Target, Uma2 family endonuclease from *Cylindrospermopsis raciborskii* (possibly one domain of it): ENNIPPQVVFEILSPGNNNTEMDKKKLFYLKHGVEEYYVYDPDKISLEVSIRENNSFKEIENFTTWTSPRLKIRFDMSQDELVIYYPDGSNTLVFLVYS
Starting minibinder: MSESEKLRKEIHDRLVEFLVKLVGPRVIEVPGEDIEKELEEFKEKKVNGKPVLVISRDIIVVQKPN

Modelled complex:
């Protein structure tokens, strides 16, 4: 019925994509109606979660797990790795970082 | 390919696999440098009246109906 813009964006951070590029992407995503922006940094084993609040993203801080409001998937960072759960509770291991 | 590039590719592939099981054909891969162009074109395209998921080599976009 309606054209529905992309609502959730995932990014796997690369060495060349740093803070300035991310700020540009956030503004662009807000323009296009993106509601959830996830950035995973495999070097730091960190997940940045940004949730749209009106015309800006609010970064969710100090979480061990996070559930996507749109997709109902759950990110779990409790074991120094990223595990993602389907809405039914089954899971997959996304990666283990070897350094 | 460097170890870092291999790791990122594996993470990307696993995430895509996970999302395809979740939302099916609404997963579209897009080169990261073209994400702005693809998002502008997204407003003009549909697949069978359903929202279109855009994924790049470094960026995965998911759009889920209701």
């Amino acid at each position: 019925e309606n054209n529905i813009p992309p609502q959730v964006v995932f990014e796997i951070l690369s060495p060349g994509n740093n803070n300035t590029e991310m700020d540009k992407k956030k503004l662009f995503y807000l323009k296009h109606g993106v509601e959830e922006y996830y950035v995973y940094d495999p070097d730091k084993i960190s997940l940045e979660v940004s949730i749209r609040e009106n015309n800006s993203f609010k970064e969710i801080e100090n979480f061990t797990t996070w559930t996507s409001p749109r997709l109902k998937i759950r990110f779990d960072m409790s074991q120094d790795e990223l595990v993602i759960y389907y809405p039914d509770g089954s899971n997959t291991l996304v990666f283990l970082v070897y350094s | 390919m460097s170890e870092s590039e291999k790791l990122r590719k594996e993470i990307h592939d696993r995430l895509v696999e996970f999302l395809v099981k979740l939302v099916g054909p609404r997963v579209i891969e897009v080169p990261g440098e073209d994400i702005e162009k693809e998002l502008e074109e997204f407003k003009e395209k549909k697949v069978n009246g359903k929202p279109v998921l855009v994924i790049s080599r470094d960026i995965i976009v998911v759009q889920k109906p209701n």

All structures and binding outcomes here come from computation, and nothing was measured in a lab.

The site on the target has three parts. A strand, Q7 to I12, runs through the middle, with the loop I4 to P6 leading into it. On one side lies a helix carrying K25, F28, Y29 and H32. On the other is a greasy patch that includes I73, I84, Y85, Y86 and F95. The binder lays helix 1 over the greasy patch and helix 2 near the target's helix. Its strand 3 pairs with the target's central strand through backbone hydrogen bonds.

The reference is the best design so far, at first the starting minibinder. A mutant replaces it only if its predicted binding is stronger.

## Trial 1: F18T

Q: F18 sits in the binder's helix 1. What happens when threonine replaces it?

A: Predicted binding is weaker. In the reference, F18 presses against the target's I73, I84, Y85 and Y86, whereas T18 can't be placed with confidence. Threonine is smaller and more polar, so it probably fills this greasy pocket poorly.

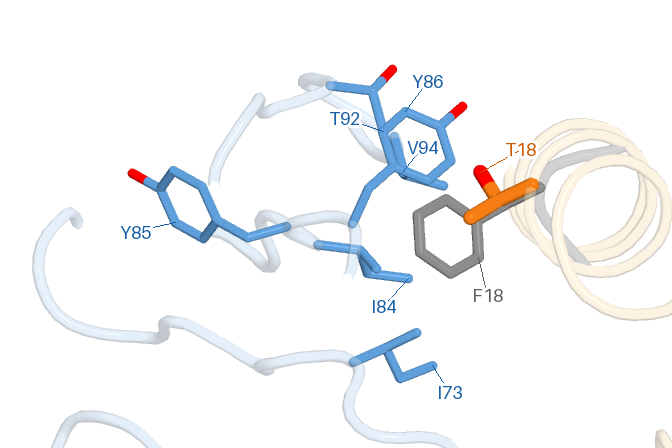
F18T near target residues I73, I84, Y85 and Y86, with the old side chain gray, the new one orange and the target blue. Throughout, dashed lines are the polar contacts of just the one model drawn; the description keeps to bonds found in a majority of the models.

## Trial 2: F18L, E40K, K45E

Q: What if F18 becomes leucine while, in helix 2, E40 becomes lysine and K45 becomes glutamate?

A: This mutant is predicted to bind more weakly than the reference. None of the three new side chains settles into a reliable position. F18 loses its greasy contacts, E40 its hydrogen bond to the target's H32, and K45 only a marginal touch on N3. With three substitutions at once, the blame can't be assigned.

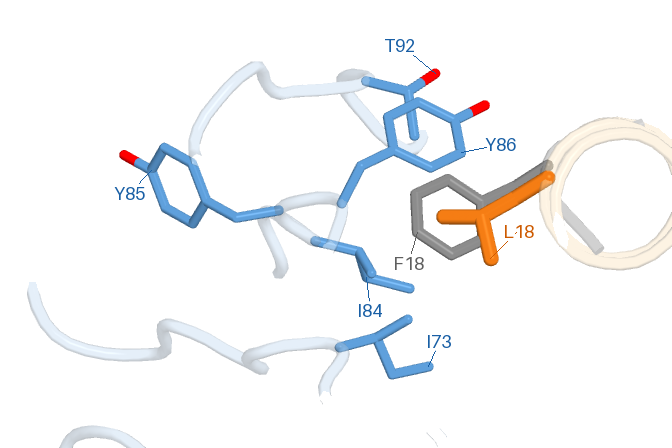
F18L near target residues I73, I84, Y85 and Y86.

## Trial 3: E40Q

Q: Glutamine has nearly the shape of glutamate but no charge. How does it do at position 40 in helix 2?

A: Predicted binding is about the same, so the reference stays. E40 hydrogen-bonds to the target's H32, while Q40 only grazes it. A few contacts elsewhere also drop out, including R14's hydrogen bond to the backbone of V94. The E40–H32 bond probably contributes little.

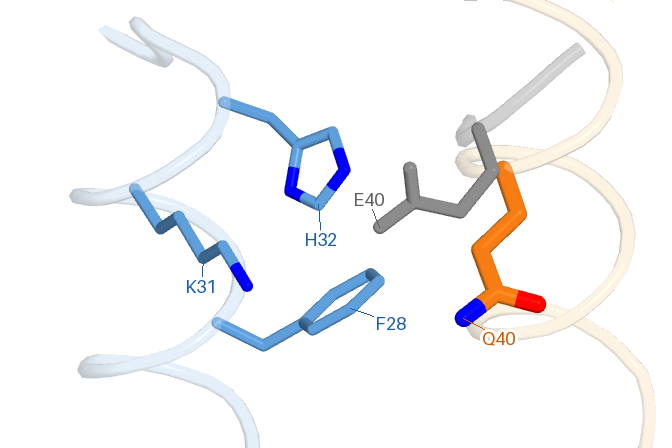
E40Q near target residues F28, K31 and H32.

## Trial 4: I60V

Q: I60 lies in strand 3, paired with the target's central strand. Does trimming it to valine matter?

A: Hardly: predicted binding is level with the reference. The backbone hydrogen bond to the target's F10 survives, and V60 also rests its side chain on F10. Both residues are greasy and similar in shape, which likely explains the tolerance.

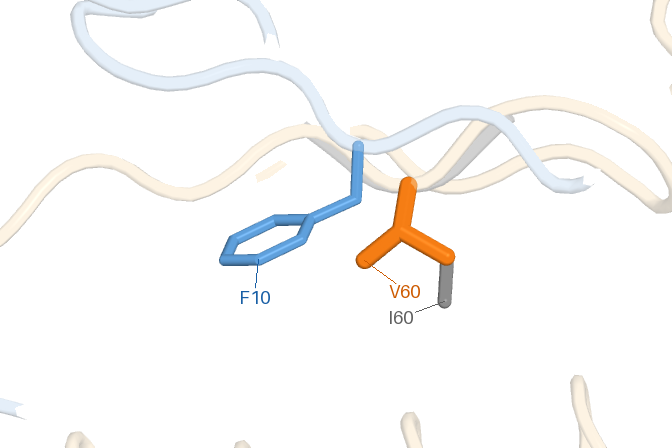
I60V near target residue F10.

## Trial 5: L7I, I11V, V62I

Q: Three greasy residues trade places with close relatives, two in helix 1 and one in strand 3. What is the combined effect?

A: There is no clear change in predicted binding. Residue 7 moves from the target's P42 to Y98. V11 keeps I12, Y40 and F95 but gives up P42. I62 holds its backbone bonds to Q7 and V8 and adds side-chain contact with V8. Because greasy side chains replace greasy ones, a small net effect is plausible, though individual effects could be cancelling out.

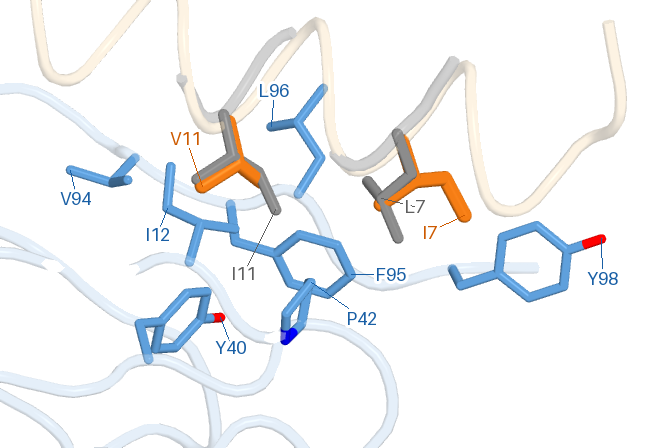
L7I and I11V near target residues I12, Y40, P42, F95 and Y98.

## Trial 6: I59S

Q: I59 is in strand 3. What does a small, polar serine do there?

A: It is predicted to bind much more tightly, and I59S is carried forward in the new reference. I59 merely leans on the target's E11. S59 hydrogen-bonds to E11, K25 and Y29, and nearby the binder's E33 gains a salt bridge with K25. A polar side chain probably suits these polar and charged neighbors better than a greasy one.

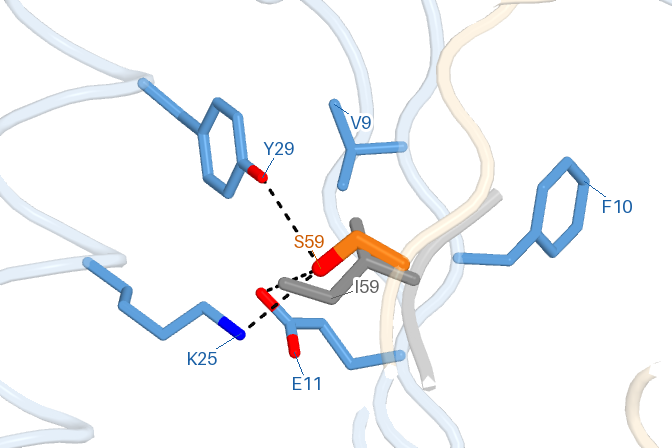
I59S near target residues E11, K25 and Y29.

## Trial 7: H12R

Q: H12 is in helix 1. Does a longer, charged arginine change anything?

A: Predicted binding holds steady, and the reference is kept. Both H12 and R12 make only slight contact with the target's I12. Elsewhere, S59 loses its hydrogen bond to Y29 while I60 gains contact with F10. A residue this marginal to the interface likely has little influence.

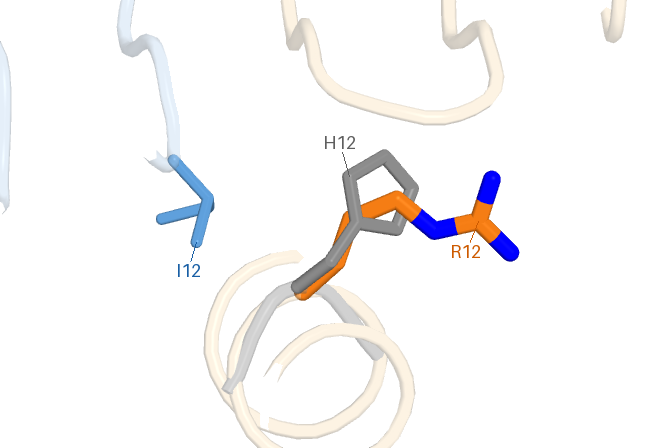
H12R near target residue I12.

## Trial 8: L19K

Q: Also in helix 1, L19 is greasy. Can lysine take its place?

A: The mutant is predicted to bind much more weakly. L19 rests against the target's F10, and K19 has no dependable placement. A charged side chain is probably costly beside an aromatic, greasy partner.

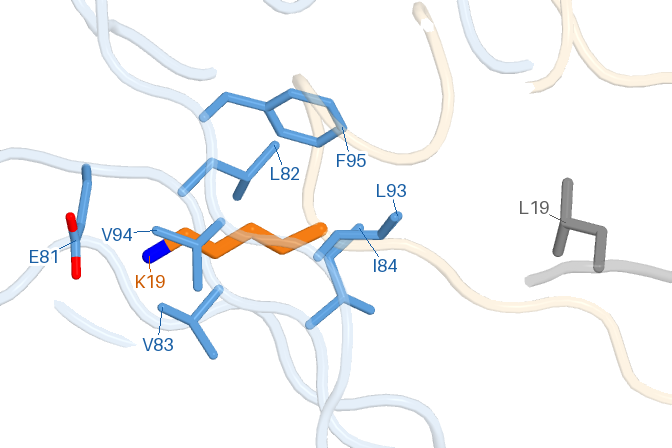
L19K, laid onto the earlier design's pose, near target residues I84, L93, V94 and F95.

## Trial 9: Q63V

Q: Q63 lies toward the end of strand 3, by the loop leading into the target's central strand. What if it becomes valine?

A: Predicted binding barely moves. Q63 brushes I4, P5, P6 and Q7, whereas V63 makes firmer contact with I4 and P6. In exchange, the binder's K43 loses its contact with H32. The firmer touch brings no visible gain, and the contacts don't say why.

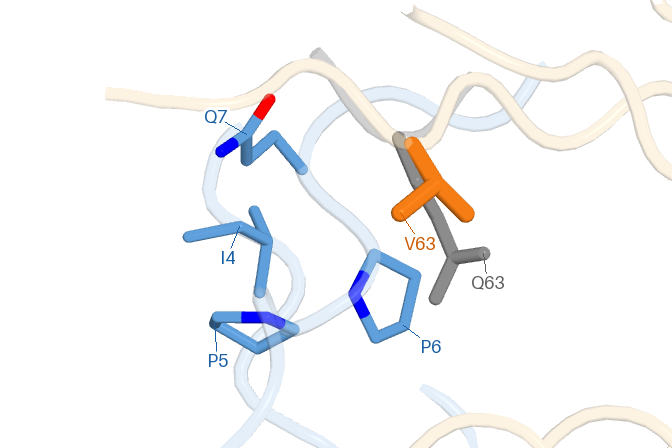
Q63V near target residues I4, P5, P6 and Q7.

## Trial 10: V62L

Q: V62 is another strand 3 residue. Is there room for leucine?

A: Predicted binding is much weaker, so valine stays in the reference. L62 keeps the backbone bonds to the target's Q7 and V8 and even adds side-chain contact with V8 and L71. Meanwhile the E33–K25 salt bridge disappears, as does V61's contact with Y29. Those losses may contribute, but the contacts don't fully explain so large a drop.

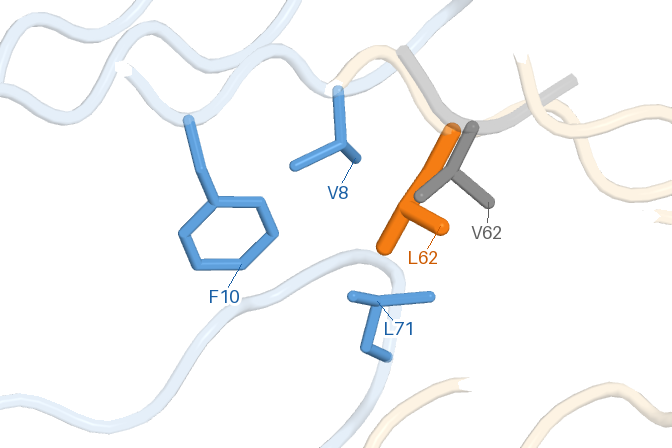
V62L near target residues V8, F10 and L71.

## Trial 11: L7F

Q: What does a larger, aromatic residue do at position 7 in helix 1?

A: It leaves predicted binding essentially unchanged. L7 touches the target's P42 and V97, while F7 keeps V97 and swaps P42 for Y98. One greasy contact replaces another, which may be why the result is flat.

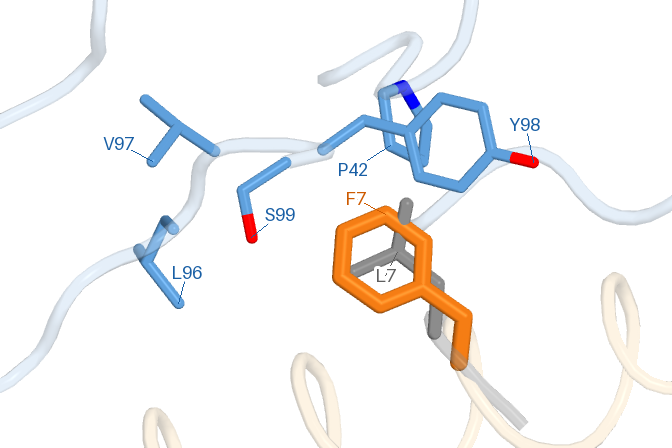
L7F near target residues P42, V97 and Y98.

## Trial 12: F42L, D58N, Q63Y

Q: Three substitutions arrive together: F42L in helix 2, D58N in the loop before strand 3, and Q63Y in strand 3. How does the mutant fare?

A: It is predicted to bind more tightly, and all three substitutions join the reference. F42 has no steady target contact, and L42 just reaches N3. N58 keeps the backbone bond to I12 and adds a hydrogen bond to S14. Y63 sits firmly on I4, P5 and P6, where an aromatic ring plausibly suits the prolines. The gain belongs to the set, since no part was tried alone.

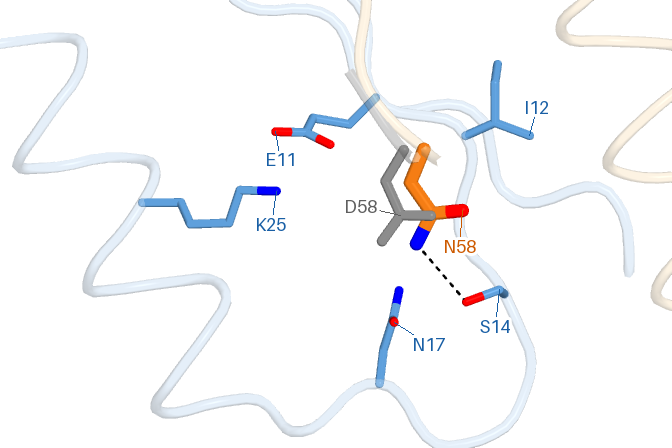
D58N near target residues I12 and S14.

## Trial 13: D13E, L42F, Y63Q

Q: What if positions 42 and 63 return to their earlier residues, with D13E added in helix 1?

A: Predicted binding is weaker than the reference. Neither D13 nor E13 steadily touches the target, and F42 loses L42's light contact with N3. Q63 hydrogen-bonds to the backbone of I4 but gives up P5 and P6. This fits a useful role for L42, Y63 or both, without separating them.

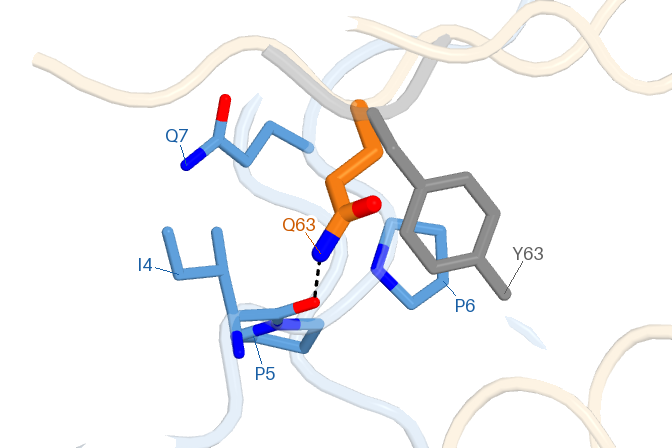
Y63Q near target residues I4, P5 and P6.

## Trial 14: F18M

Q: Back at position 18 in helix 1, how does methionine compare with phenylalanine?

A: The two come out about even in predicted binding, and F18 remains. M18 still covers the target's I73, I84 and Y86, though it gives up Y85 and L93. Methionine is long and greasy, so it can probably fill much of the same space.

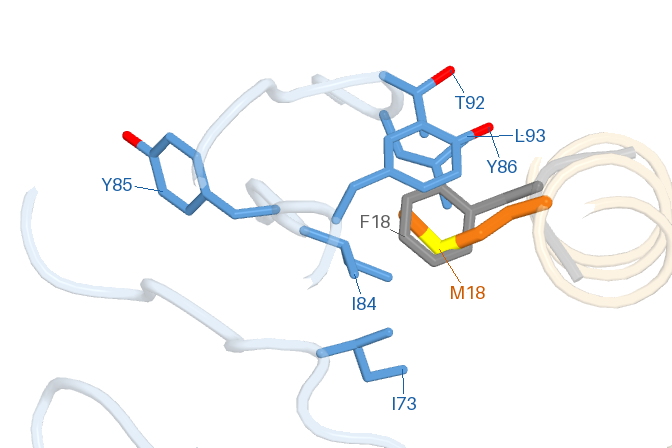
F18M near target residues I73, I84, Y85, Y86 and L93.

## Trial 15: I35P

Q: I35 is in helix 2, facing the target's helix. What does proline do there?

A: Predicted binding is stronger, and I35P enters the reference. I35 only skims Y29, while P35 sits against K25, F28 and Y29. The binder's E38 also gains a hydrogen bond to Y29, although E40 loses its bond to H32. Proline's compact, greasy ring probably suits the aromatic F28 and Y29.

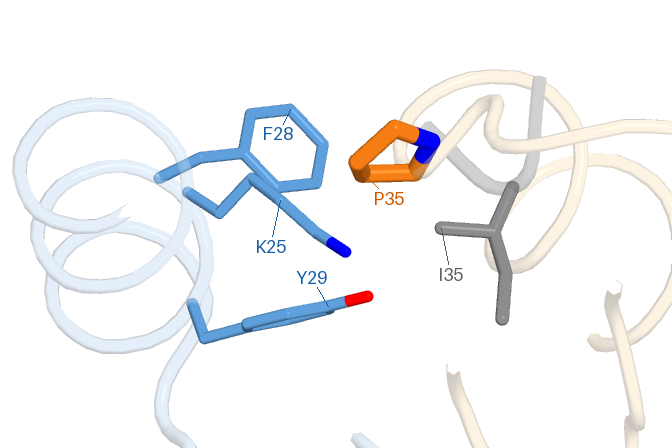
I35P near target residues K25, F28 and Y29.

## Trial 16: V61H

Q: V61 sits mid-strand in strand 3. Can histidine improve on it?

A: No, the mutant is predicted to bind more weakly. H61 keeps V61's contacts with the target's P6 and V9 and adds a hydrogen bond to Y29. However, S59 loses its hydrogen bond to E11. A more polar side chain against P6 and V9 may also carry a cost that the new bond doesn't repay.

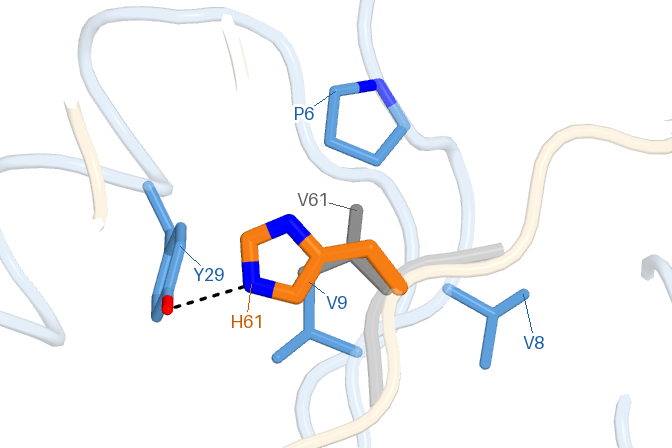
V61H near target residues P6, V9 and Y29.

## Trial 17: K46Y

Q: K46 lies in the loop after helix 2. What if it becomes tyrosine?

A: Predicted binding stays about where it was. K46's side chain hydrogen-bonds to the backbone of the target's I4, whereas Y46 lies against I4 and P5. One kind of contact seems to make up for the other.

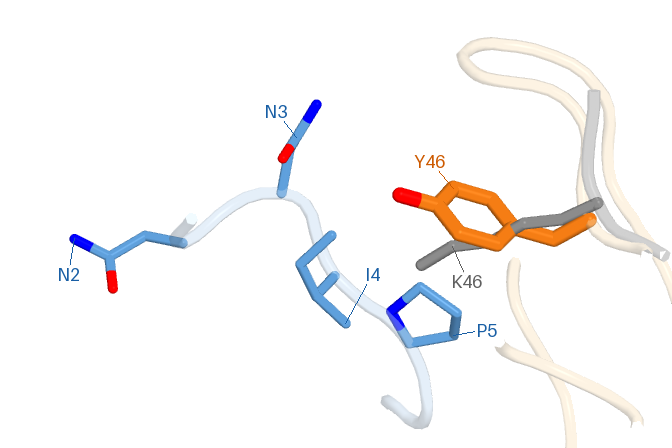
K46Y near target residues N3, I4 and P5.

## Trial 18: H12R, V61H, K64L

Q: H12R and V61H now appear together, joined by K64L in the loop after strand 3. What is the result?

A: Predicted binding is weaker again, and the reference stands. R12 still only skims I12, and H61 again bonds to Y29. L64 keeps its backbone bond to the target's Q7 but loses the one to R70. V61H alone is also predicted to weaken binding, so it may account for much of this, but K64L is never tested separately.

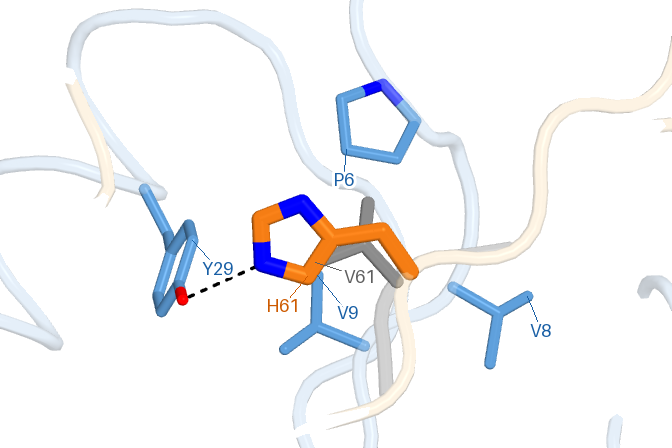
V61H near target residues P6, V9 and Y29.

## Trial 19: Y63K

Q: What does lysine do at position 63 in strand 3?

A: It is predicted to bind much more weakly. K63 touches I4, P5 and P6 and hydrogen-bonds to the backbone of I4, so contact alone doesn't explain the drop. Swapping an aromatic ring for a charged chain beside these greasy residues is a likely cost.

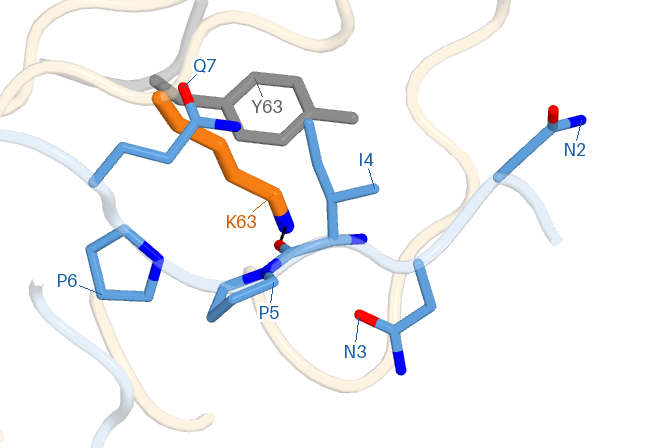
Y63K near target residues I4, P5 and P6.

## The final design

The last reference is the overall best. It carries I35P, F42L, D58N, I59S and Q63Y, and its predicted binding is much stronger than the starting design's. Whether it binds in reality is unknown.

Final design: MSESEKLRKEIHDRLVEFLVKLVGPRVIEVPGEDPEKELEELKEKKVNGKPVLVISRNSIVVYKPN

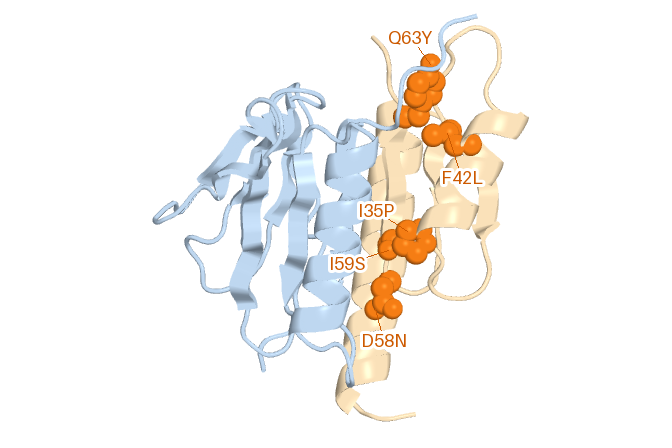
The whole final complex, with the target pale blue, the binder pale orange and the side chains that differ from the start as orange spheres.

## What this target wants from a binder

The predictions favor a greasy helix 1. Position 18 should fill the pocket around I73, I84 and Y86: phenylalanine and methionine do about equally well, threonine does worse, and leucine is tested only in a weaker trio. Position 19 needs a greasy residue against F10, and lysine there is best avoided. Position 7 is more forgiving, accepting leucine or phenylalanine.

Strand 3 should keep its backbone pairing with the target, but that pairing isn't enough on its own. Position 59 favors a small polar serine near E11 and K25. Position 60 takes isoleucine or valine. Position 61 favors valine over histidine, and position 62 favors valine over leucine, though isoleucine passes there within a neutral trio.

Near I4 to P6, tyrosine at position 63 looks favorable and lysine clearly doesn't. Tyrosine's advantage over glutamine is less certain, because those swaps always came with others. L42 and N58 share that doubt. Against the target's helix, proline at position 35 is predicted to beat isoleucine by resting on F28 and Y29.

Some contacts appear dispensable. Losing the E40–H32 hydrogen bond does no visible harm, and position 46 accepts lysine or tyrosine. The broader lesson is to match greasy with greasy and polar with polar, and not to assume that an added contact brings a gain in predicted binding.